# A helical minibinder against a VapC toxin

A phenylalanine on one of the target's helices, surrounded by leucines and a tyrosine, was the most distinctive residue of this binding site. The target was a VapC family toxin from a type II toxin-antitoxin system of Xanthobacteraceae, and the binder was a miniprotein of 88 residues.

Target sequence: MTGFLLDTNVISELTRPDRNPRVVAFLDALEDGYVSVVTLHELAFGLERLQDGARRRALTEAVERFLALYSDRILSVHTPEAKAAAVLRAAQAQRGRGLHLADSLIAATALVHGLTLATRNTADFTGLGVALHDSFQA

Starting binder sequence: MSEKAVRKLRRILLRVALSPDPEAEIRKIARELGFDPAEAERLKEMVRIILEEASQGGIGSRELADLVEEFFKNPDFAEVMEKIVRSQ

The two are predicted to dock like this:
């Protein structure tokens, strides 16, 4: 299998007690996985919004363990990613569709690195030229 | 051989790391692998060692490969490592 860029919703699904078994099976078969620095931002932002308590602490620990294990697989945003994201956003705007900056940067990262984007929301990325994998379906 | 072991161990580590209850996830993985209680305890100890190393500034692919080599050389872990490699 080629390399995958794991979207935020795939990572967050694994932190749920009722996580989708298809996502677990996908990760059990995964050979090469990467995460965008933008996903790191989204995970950290989501944790900062939670009420203090046992749930927030447990999720923070889970994310920290994950990042420690993936320390050499976090992909940054550089000039090629920024330019590709701009092209994607402009193309979607010409079609009358909004594409959020975060999604455009994640898709651009997958394109620049030749990775398949693993996500629940494949419809949000249809037509962008990014190879897609819906980890939540068979 | 070592690359296959690293990949399979990394998949186990990912499930454990992201789980809301890591010890329960280790027990589930041990059952899936057909481990007896002693083997399950060895798996738990291996995961603890790796996560402790990772907590000291992260662990990349090279460091994980080094630990896998150490596990194969250690009689306490070698048989468990072989079973992990043979698993589907």
């Amino acid at each position: 299998m080629t390399g995958f860029l794991l979207d935020t919703n795939v990572i967050s699904e694994l932190t749920r007690p009722d996580r989708n078994p298809r996502v677990v099976a996908f990760l059990d078969a995964l050979e090469d996985g990467y995460v965008s620095v933008v996903t790191l931002h989204e995970l950290a932002f989501g944790l900062e919004r939670l009420q203090d308590g046992a749930r927030r602490r447990a999720l923070t620990e889970a994310v920290e363990r994950f990042l420690a294990l993936y320390s050499d697989r976090i992909l940054s945003v550089h000039t090629p990613e920024a330019k590709a994201a701009a092209v994607l956003r402009a193309a979607q705007a010409q079609r009358g569709r909004g594409l959020h900056l975060a999604d455009s940067l994640i898709a651009a990262t997958a394109l620049v690195h030749g990775l398949t984007l693993a996500t629940r929301n494949t419809a949000d990325f249809t037509g962008l030229g990014v190879a897609l994998h819906d980890s939540f379906q068979a | 051989m070592s690359e296959k072991a690293v990949r399979k161990l990394r998949r186990i580590l990912l499930r454990v790391a992201l789980s809301p209850d890591p010890e329960a996830e280790i027990r589930k993985i041990a059952r899936e692998l057909g481990f007896d209680p002693a083997e399950a305890e060895r798996l738990k100890e291996m995961v603890r060692i790796i996560l402790e190393e990772a907590s000291q500034g992260g662990i990349g692919s090279r460091e994980l490969a080094d630990l896998v080599e150490e596990f194969f050389k250690n009689p306490d872990f070698a048989e468990v490592m072989e079973k992990i490699v043979r698993s589907q």

All structures and effects described here came from computation, and none was measured in the laboratory. In the starting model, the binder's first helix lay across the nonpolar patch around target Phe66, with charged residues along the rim. Each trial made one or more replacements in the running best and was compared with it.

## The first helix and its polar surroundings

Trial 1 combined R11Q, A17R and E25M, which together were predicted to be severely damaging. In the first helix, binder Arg11 had hydrogen bonded to the backbone of target Asp28 and Leu30, and Ala17 had rested against target Arg65. Glu25, in the second helix, had formed a salt bridge with target Arg19. The variant could not be placed reliably on the target. Losing a charge pair and putting one arginine beside another were both plausible liabilities, but their effects could not be separated.

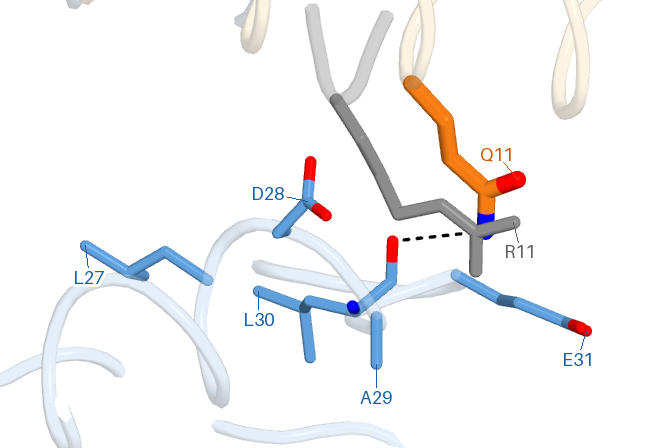
R11Q near target Asp28 and Leu30, with the old side chain in gray, the new one in orange and target residues in blue. Throughout, dashed lines are the polar contacts of just the one model drawn; the text follows the consensus of the predictions, so the two can differ.

Trial 2 introduced L13A, S19K and S61R, and the design ranked lower. Binder Ala13 still touched target Leu69, as the leucine had. Lys19, in the loop after the first helix, kept the serine's backbone hydrogen bond to target Arg65 but brought a positive charge close to target Arg19. At the start of the fourth helix, Arg61 retained the backbone bond to target Asp72 and lost the one made by the serine side chain. Repulsion and the missing bond may both have contributed.

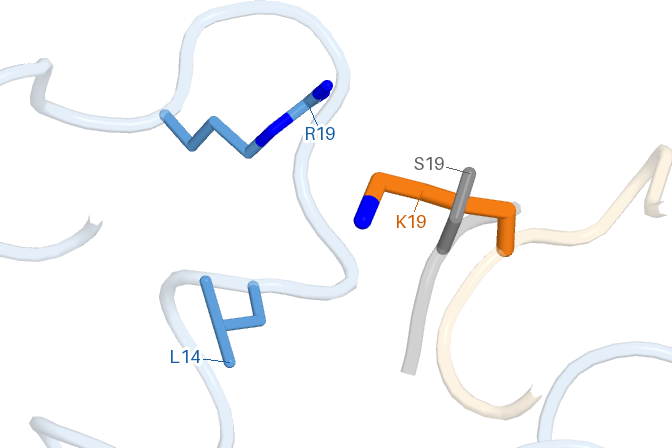
S19K beside target Leu14 and Arg19.

## The hydrophobic patch around target Phe66

In trial 3, L18A alone was predicted to diminish binding. Binder Leu18, at the end of the first helix, had packed against target Ile11, Leu14, Thr15 and Phe66. Alanine reached only target Leu14, and binder Pro20 lost touch with target Pro17. A methyl group was probably too small to fill this nonpolar pocket.

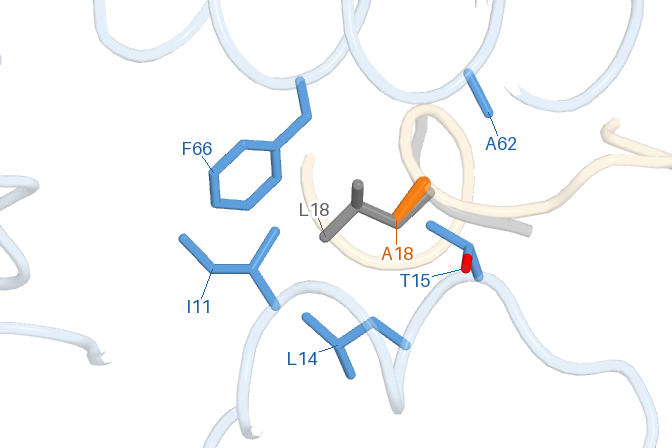
L18A among target Ile11, Leu14, Thr15 and Phe66.

With L18Y in trial 4, the modelled interface deteriorated sharply. No dependable binding arrangement emerged, so the tyrosine's contacts could not be described. A rigid ring tipped with a hydroxyl presumably suited the pocket much less well than the compact hydrocarbon of leucine.

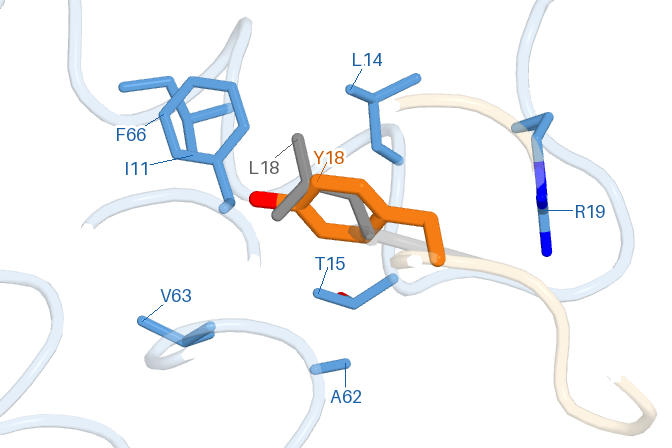
L18Y with target Ile11, Leu14, Ala62 and Phe66.

Trial 5 brought together R7H, R11K and L18F, a set expected to hurt binding. Binder His7 lay against target Glu31, as the arginine had, while Lys11 kept the backbone hydrogen bond to target Asp28 but not to Leu30. Phe18 packed on target Leu14, Thr15, Ala62 and Phe66 and made a backbone bond with Arg19, yet missed Ile11. The salt bridge from binder Glu25 also disappeared. The ring may have seated differently from leucine, although the blame could not be assigned to it alone.

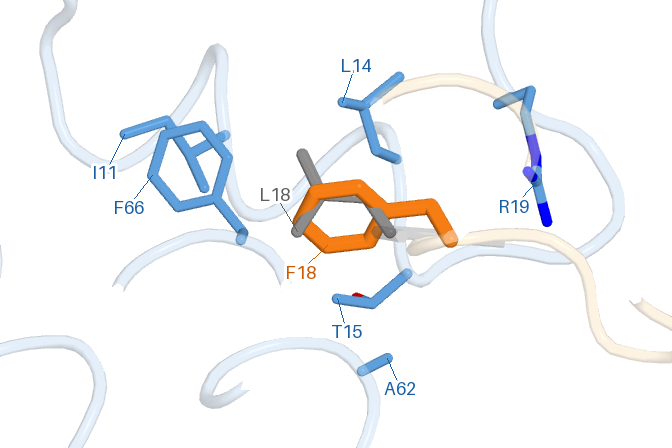
L18F with target Ile11, Leu14, Thr15, Arg19, Ala62 and Phe66.

Trial 6 paired M1S with L14V and was predicted to be advantageous, so both replacements entered the running best. Neither methionine nor serine at the binder's amino terminus made lasting contact with the target. Binder Val14, in the first helix, packed on target Leu27, Phe66 and Tyr70 just as leucine had. Elsewhere, binder Gly60 gained a backbone hydrogen bond to target Ser71, and Arg10 lost its bond to the backbone of target Leu69. The shorter side chain may have let the helix settle more comfortably, but the contacts offered no clear explanation.

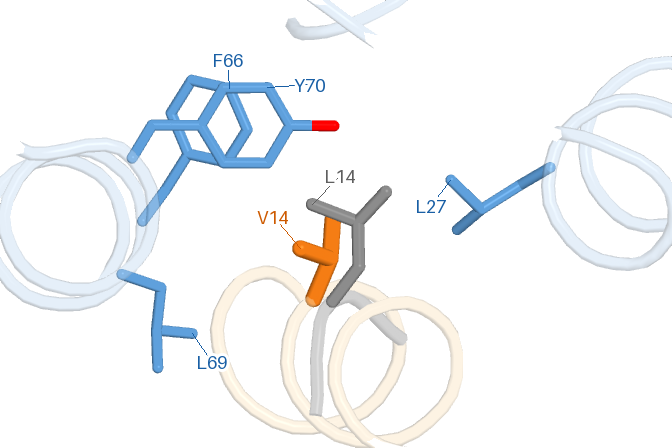
L14V facing target Leu27, Phe66, Leu69 and Tyr70.

The L18V and E25Q design of trial 7 ranked lower. Binder Val18 still met target Leu14, Thr15 and Phe66 but fell short of Ile11. Neutral Gln25 only grazed target Arg19, where glutamate had formed a salt bridge, and binder Arg15 lost its own salt bridge to target Asp28. Shallower packing and weaker charge pairing were both likely costs.

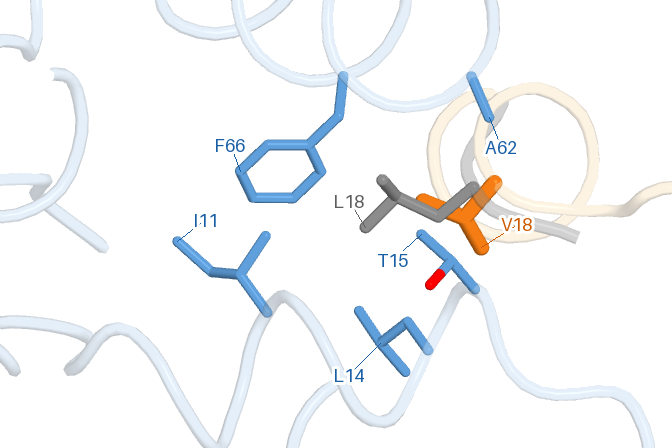
L18V among target Ile11, Leu14, Thr15 and Phe66.

Trial 8 made V14K and G58W, and predicted binding fell steeply. Binder Lys14 abandoned the valine's packing on target Phe66 and Tyr70 and hydrogen bonded to the backbone of target Leu27, Asp28 and Leu30. Trp58, in the loop after the third helix, leaned on target Ser71, which glycine had scarcely touched. The whole binder shifted on the target. A charged group was probably unwelcome on the nonpolar patch, though the bulky tryptophan could also have driven the movement.

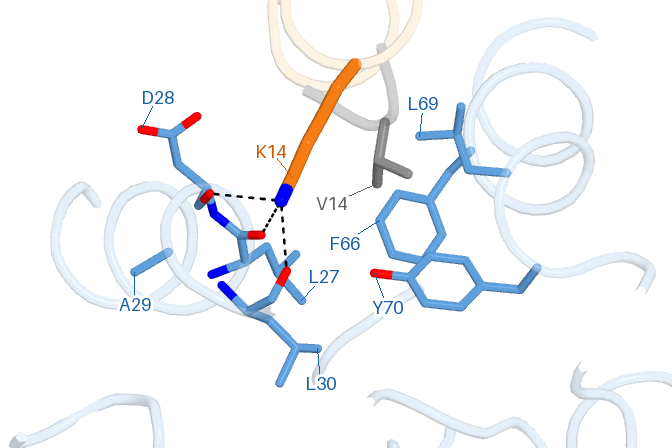
V14K with target Leu27, Asp28, Leu30, Phe66 and Leu69.

In trial 9, L18M with Q88M was predicted to be strongly damaging. Binder Met18 kept the leucine's contacts with target Ile11, Leu14 and Phe66 and exchanged Thr15 for Ala62. At the binder's carboxyl terminus, Met88 gave up the glutamine's faint contact with target Asp28. Binder Val14 also parted from target Leu27, and Pro20 from target Pro17. A flexible, unbranched side chain may have anchored the helix less well, but these modest changes did not account for so large a decline.

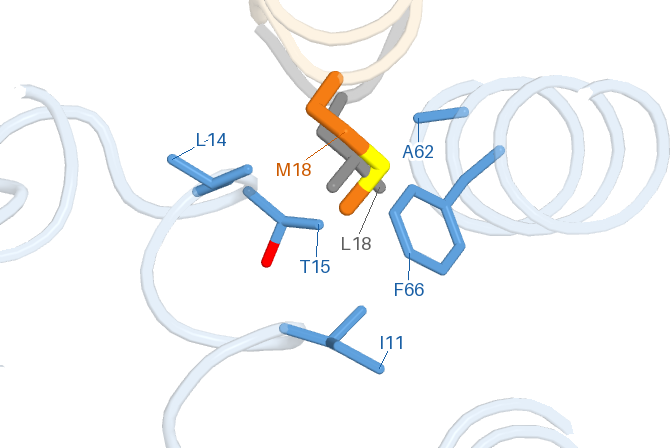
L18M among target Ile11, Leu14, Thr15, Ala62 and Phe66.

## The rim at target Asp28

Trial 10 combined R15N with Q88R, and the modelled interface deteriorated. Binder Arg15, in the first helix, had lain along target Val24, Leu27 and Asp28 and formed a salt bridge with the aspartate. Asparagine kept only a hydrogen bond to that residue, and Arg88 found no steady partner. The loss of both reach and charge at position 15 seemed the likelier cause.

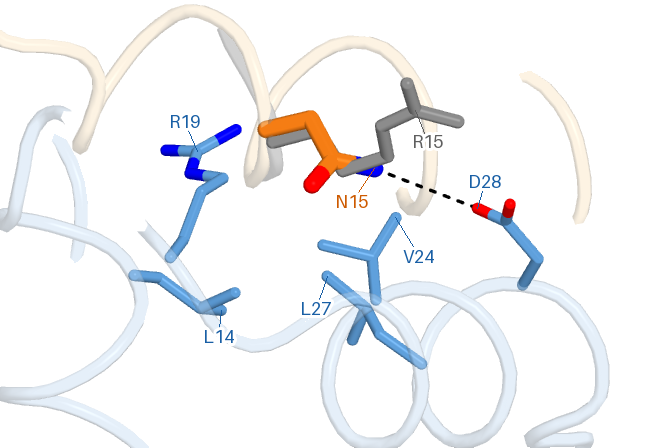
R15N near target Val24, Leu27 and Asp28.

R11Q and E25N, made together in trial 11, were expected to hurt binding. Binder Gln11 preserved the arginine's hydrogen bonds to the backbone of target Asp28 and Leu30, although it no longer packed on Leu30. Asn25 hardly reached target Arg19. As in trial 7, a neutral amide had removed the salt bridge, which may explain the decline.

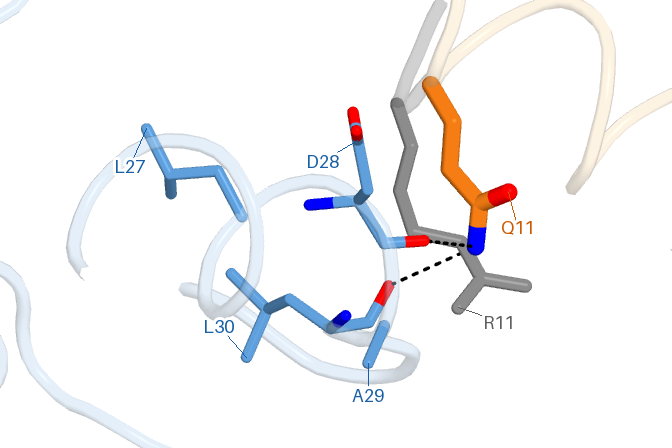
R11Q beside target Leu27, Asp28 and Leu30.

In trial 12, R11N alone was predicted to boost binding greatly, and it joined the running best. Binder Asn11 gave up the arginine's packing on target Asp28 and Leu30, kept the hydrogen bonds to their backbone and added one to the backbone of Leu27. Nearby, binder Val14 gained contact with target Leu69. Backbone carbonyls exposed at the end of a helix are good hydrogen bond acceptors. The short amide apparently met them at a better distance than the longer arginine, lysine or glutamine, perhaps allowing closer packing on the patch.

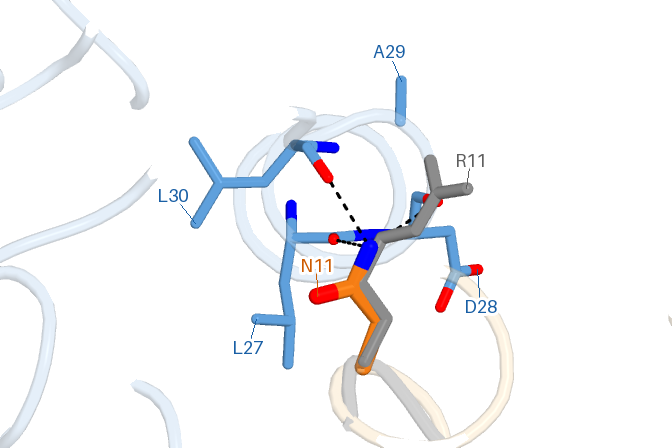
R11N beside target Leu27, Asp28, Ala29 and Leu30.

## The flanking helices and loops

Trial 13 introduced V14M, E25D and I59V, and the design ranked lower. Binder Met14 still packed on target Leu27, Phe66 and Tyr70, and it reached target Leu14 while losing Leu69. Asp25 maintained the salt bridge with target Arg19. In the loop after the third helix, Val59 kept the backbone hydrogen bond to target Ala68 but lost the isoleucine's packing on Leu69. Reduced cover of that leucine from both sides was a plausible cause.

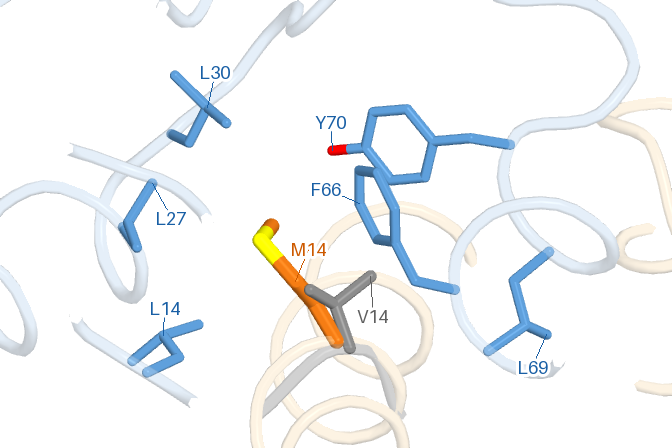
V14M among target Leu14, Leu27, Phe66, Leu69 and Tyr70.

K4R, in trial 14, was predicted to be tolerated, with essentially no change in rank, and was not carried forward. Neither lysine nor arginine at this early position of the binder's first helix engaged the target consistently, so exchanging one positive charge for another had little to act on.

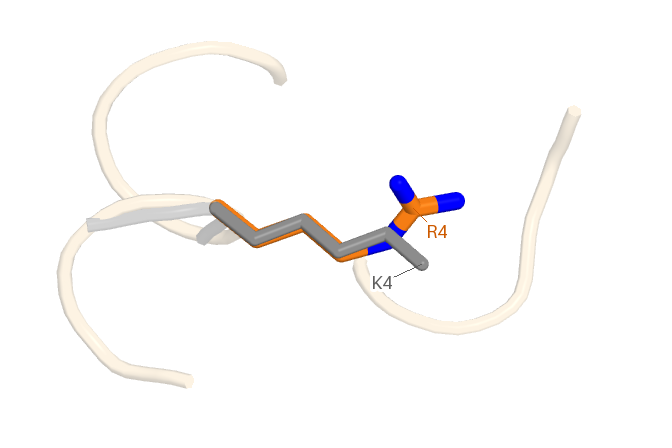
K4R, with no target residue close enough to be drawn.

With E25D, E32S and G58P in trial 15, the modelled interface improved, and all three passed into the running best. Binder Asp25 preserved the salt bridge to target Arg19. Ser32, also in the second helix, made no lasting contact but removed a negative charge near target Asp28. Pro58, like glycine, only brushed target Ala68 and Ser71. Binder Pro20 gained packing on target Thr15 and Arg19, and Leu51 gained a backbone hydrogen bond with target Arg65, while Ala17 lost contact with that arginine. Less repulsion and a stiffer loop may have helped, but no replacement could be credited individually.

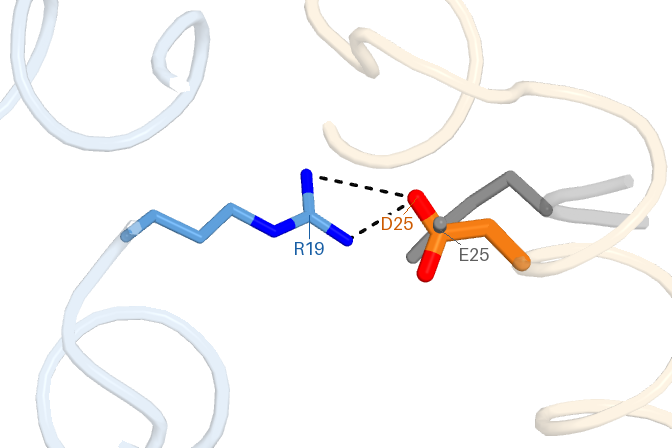
E25D opposite target Arg19.

Trial 16 paired L18N with S55A and was predicted to diminish binding. Binder Asn18 touched only target Leu14 and Ala62, losing the leucine's packing on Ile11, Thr15 and Phe66. In the third helix, Ala55 lacked the hydroxyl with which serine had hydrogen bonded to target Arg65, and binder Leu51 also lost its hold on that residue. Both the polar group in a nonpolar pocket and the missing bond probably counted against the design.

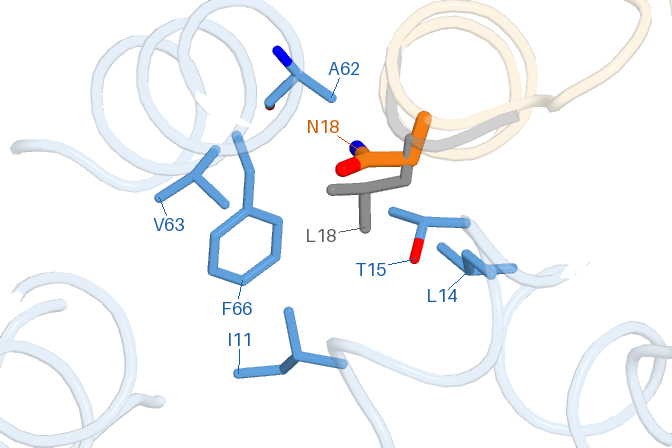
L18N among target Ile11, Leu14, Thr15, Ala62 and Phe66.

## The interface as a whole

The best design overall came from trial 15 and carried M1S, R11N, L14V, E25D, E32S and G58P. It ranked far higher than the starting binder, and its interface was predicted with confidence.

Final binder sequence: SSEKAVRKLRNILVRVALSPDPEADIRKIARSLGFDPAEAERLKEMVRIILEEASQGPIGSRELADLVEEFFKNPDFAEVMEKIVRSQ

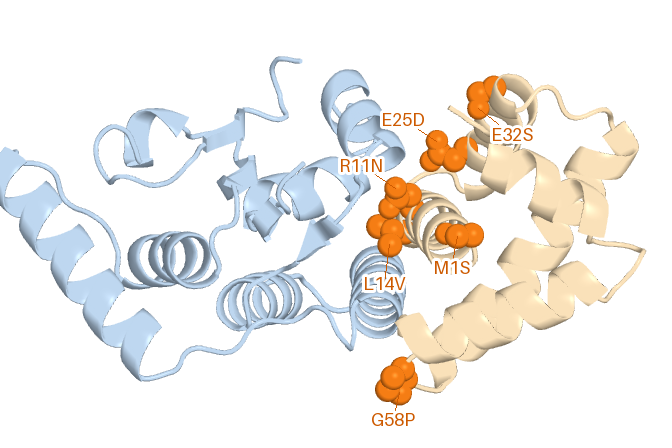
The final complex, with the target in pale blue, the binder in pale orange and the side chains that differ from the start as orange spheres.

The predictions favored a binder with branched aliphatic side chains on the patch around target Phe66. Leucine at binder position 18 was preferred, since every design with a smaller, aromatic, unbranched or polar substitute ranked lower. The best design had valine at position 14, and it joined binder Leu13 and Ile59 in covering target Leu69.

At the rim, the clearest predicted gain came from asparagine at binder position 11, bonded to the backbone of target Leu27, Asp28 and Leu30. The better models also kept binder Arg15 opposite target Asp28, an acidic residue at position 25 opposite target Arg19, and Ser55 and Ser61 bonded to target Arg65 and Asp72, respectively. On the evidence of combined replacements, the features to avoid were a charge at position 14, a neutral residue at position 25, lost packing on target Leu69, and like charges near target Arg19 or Asp28.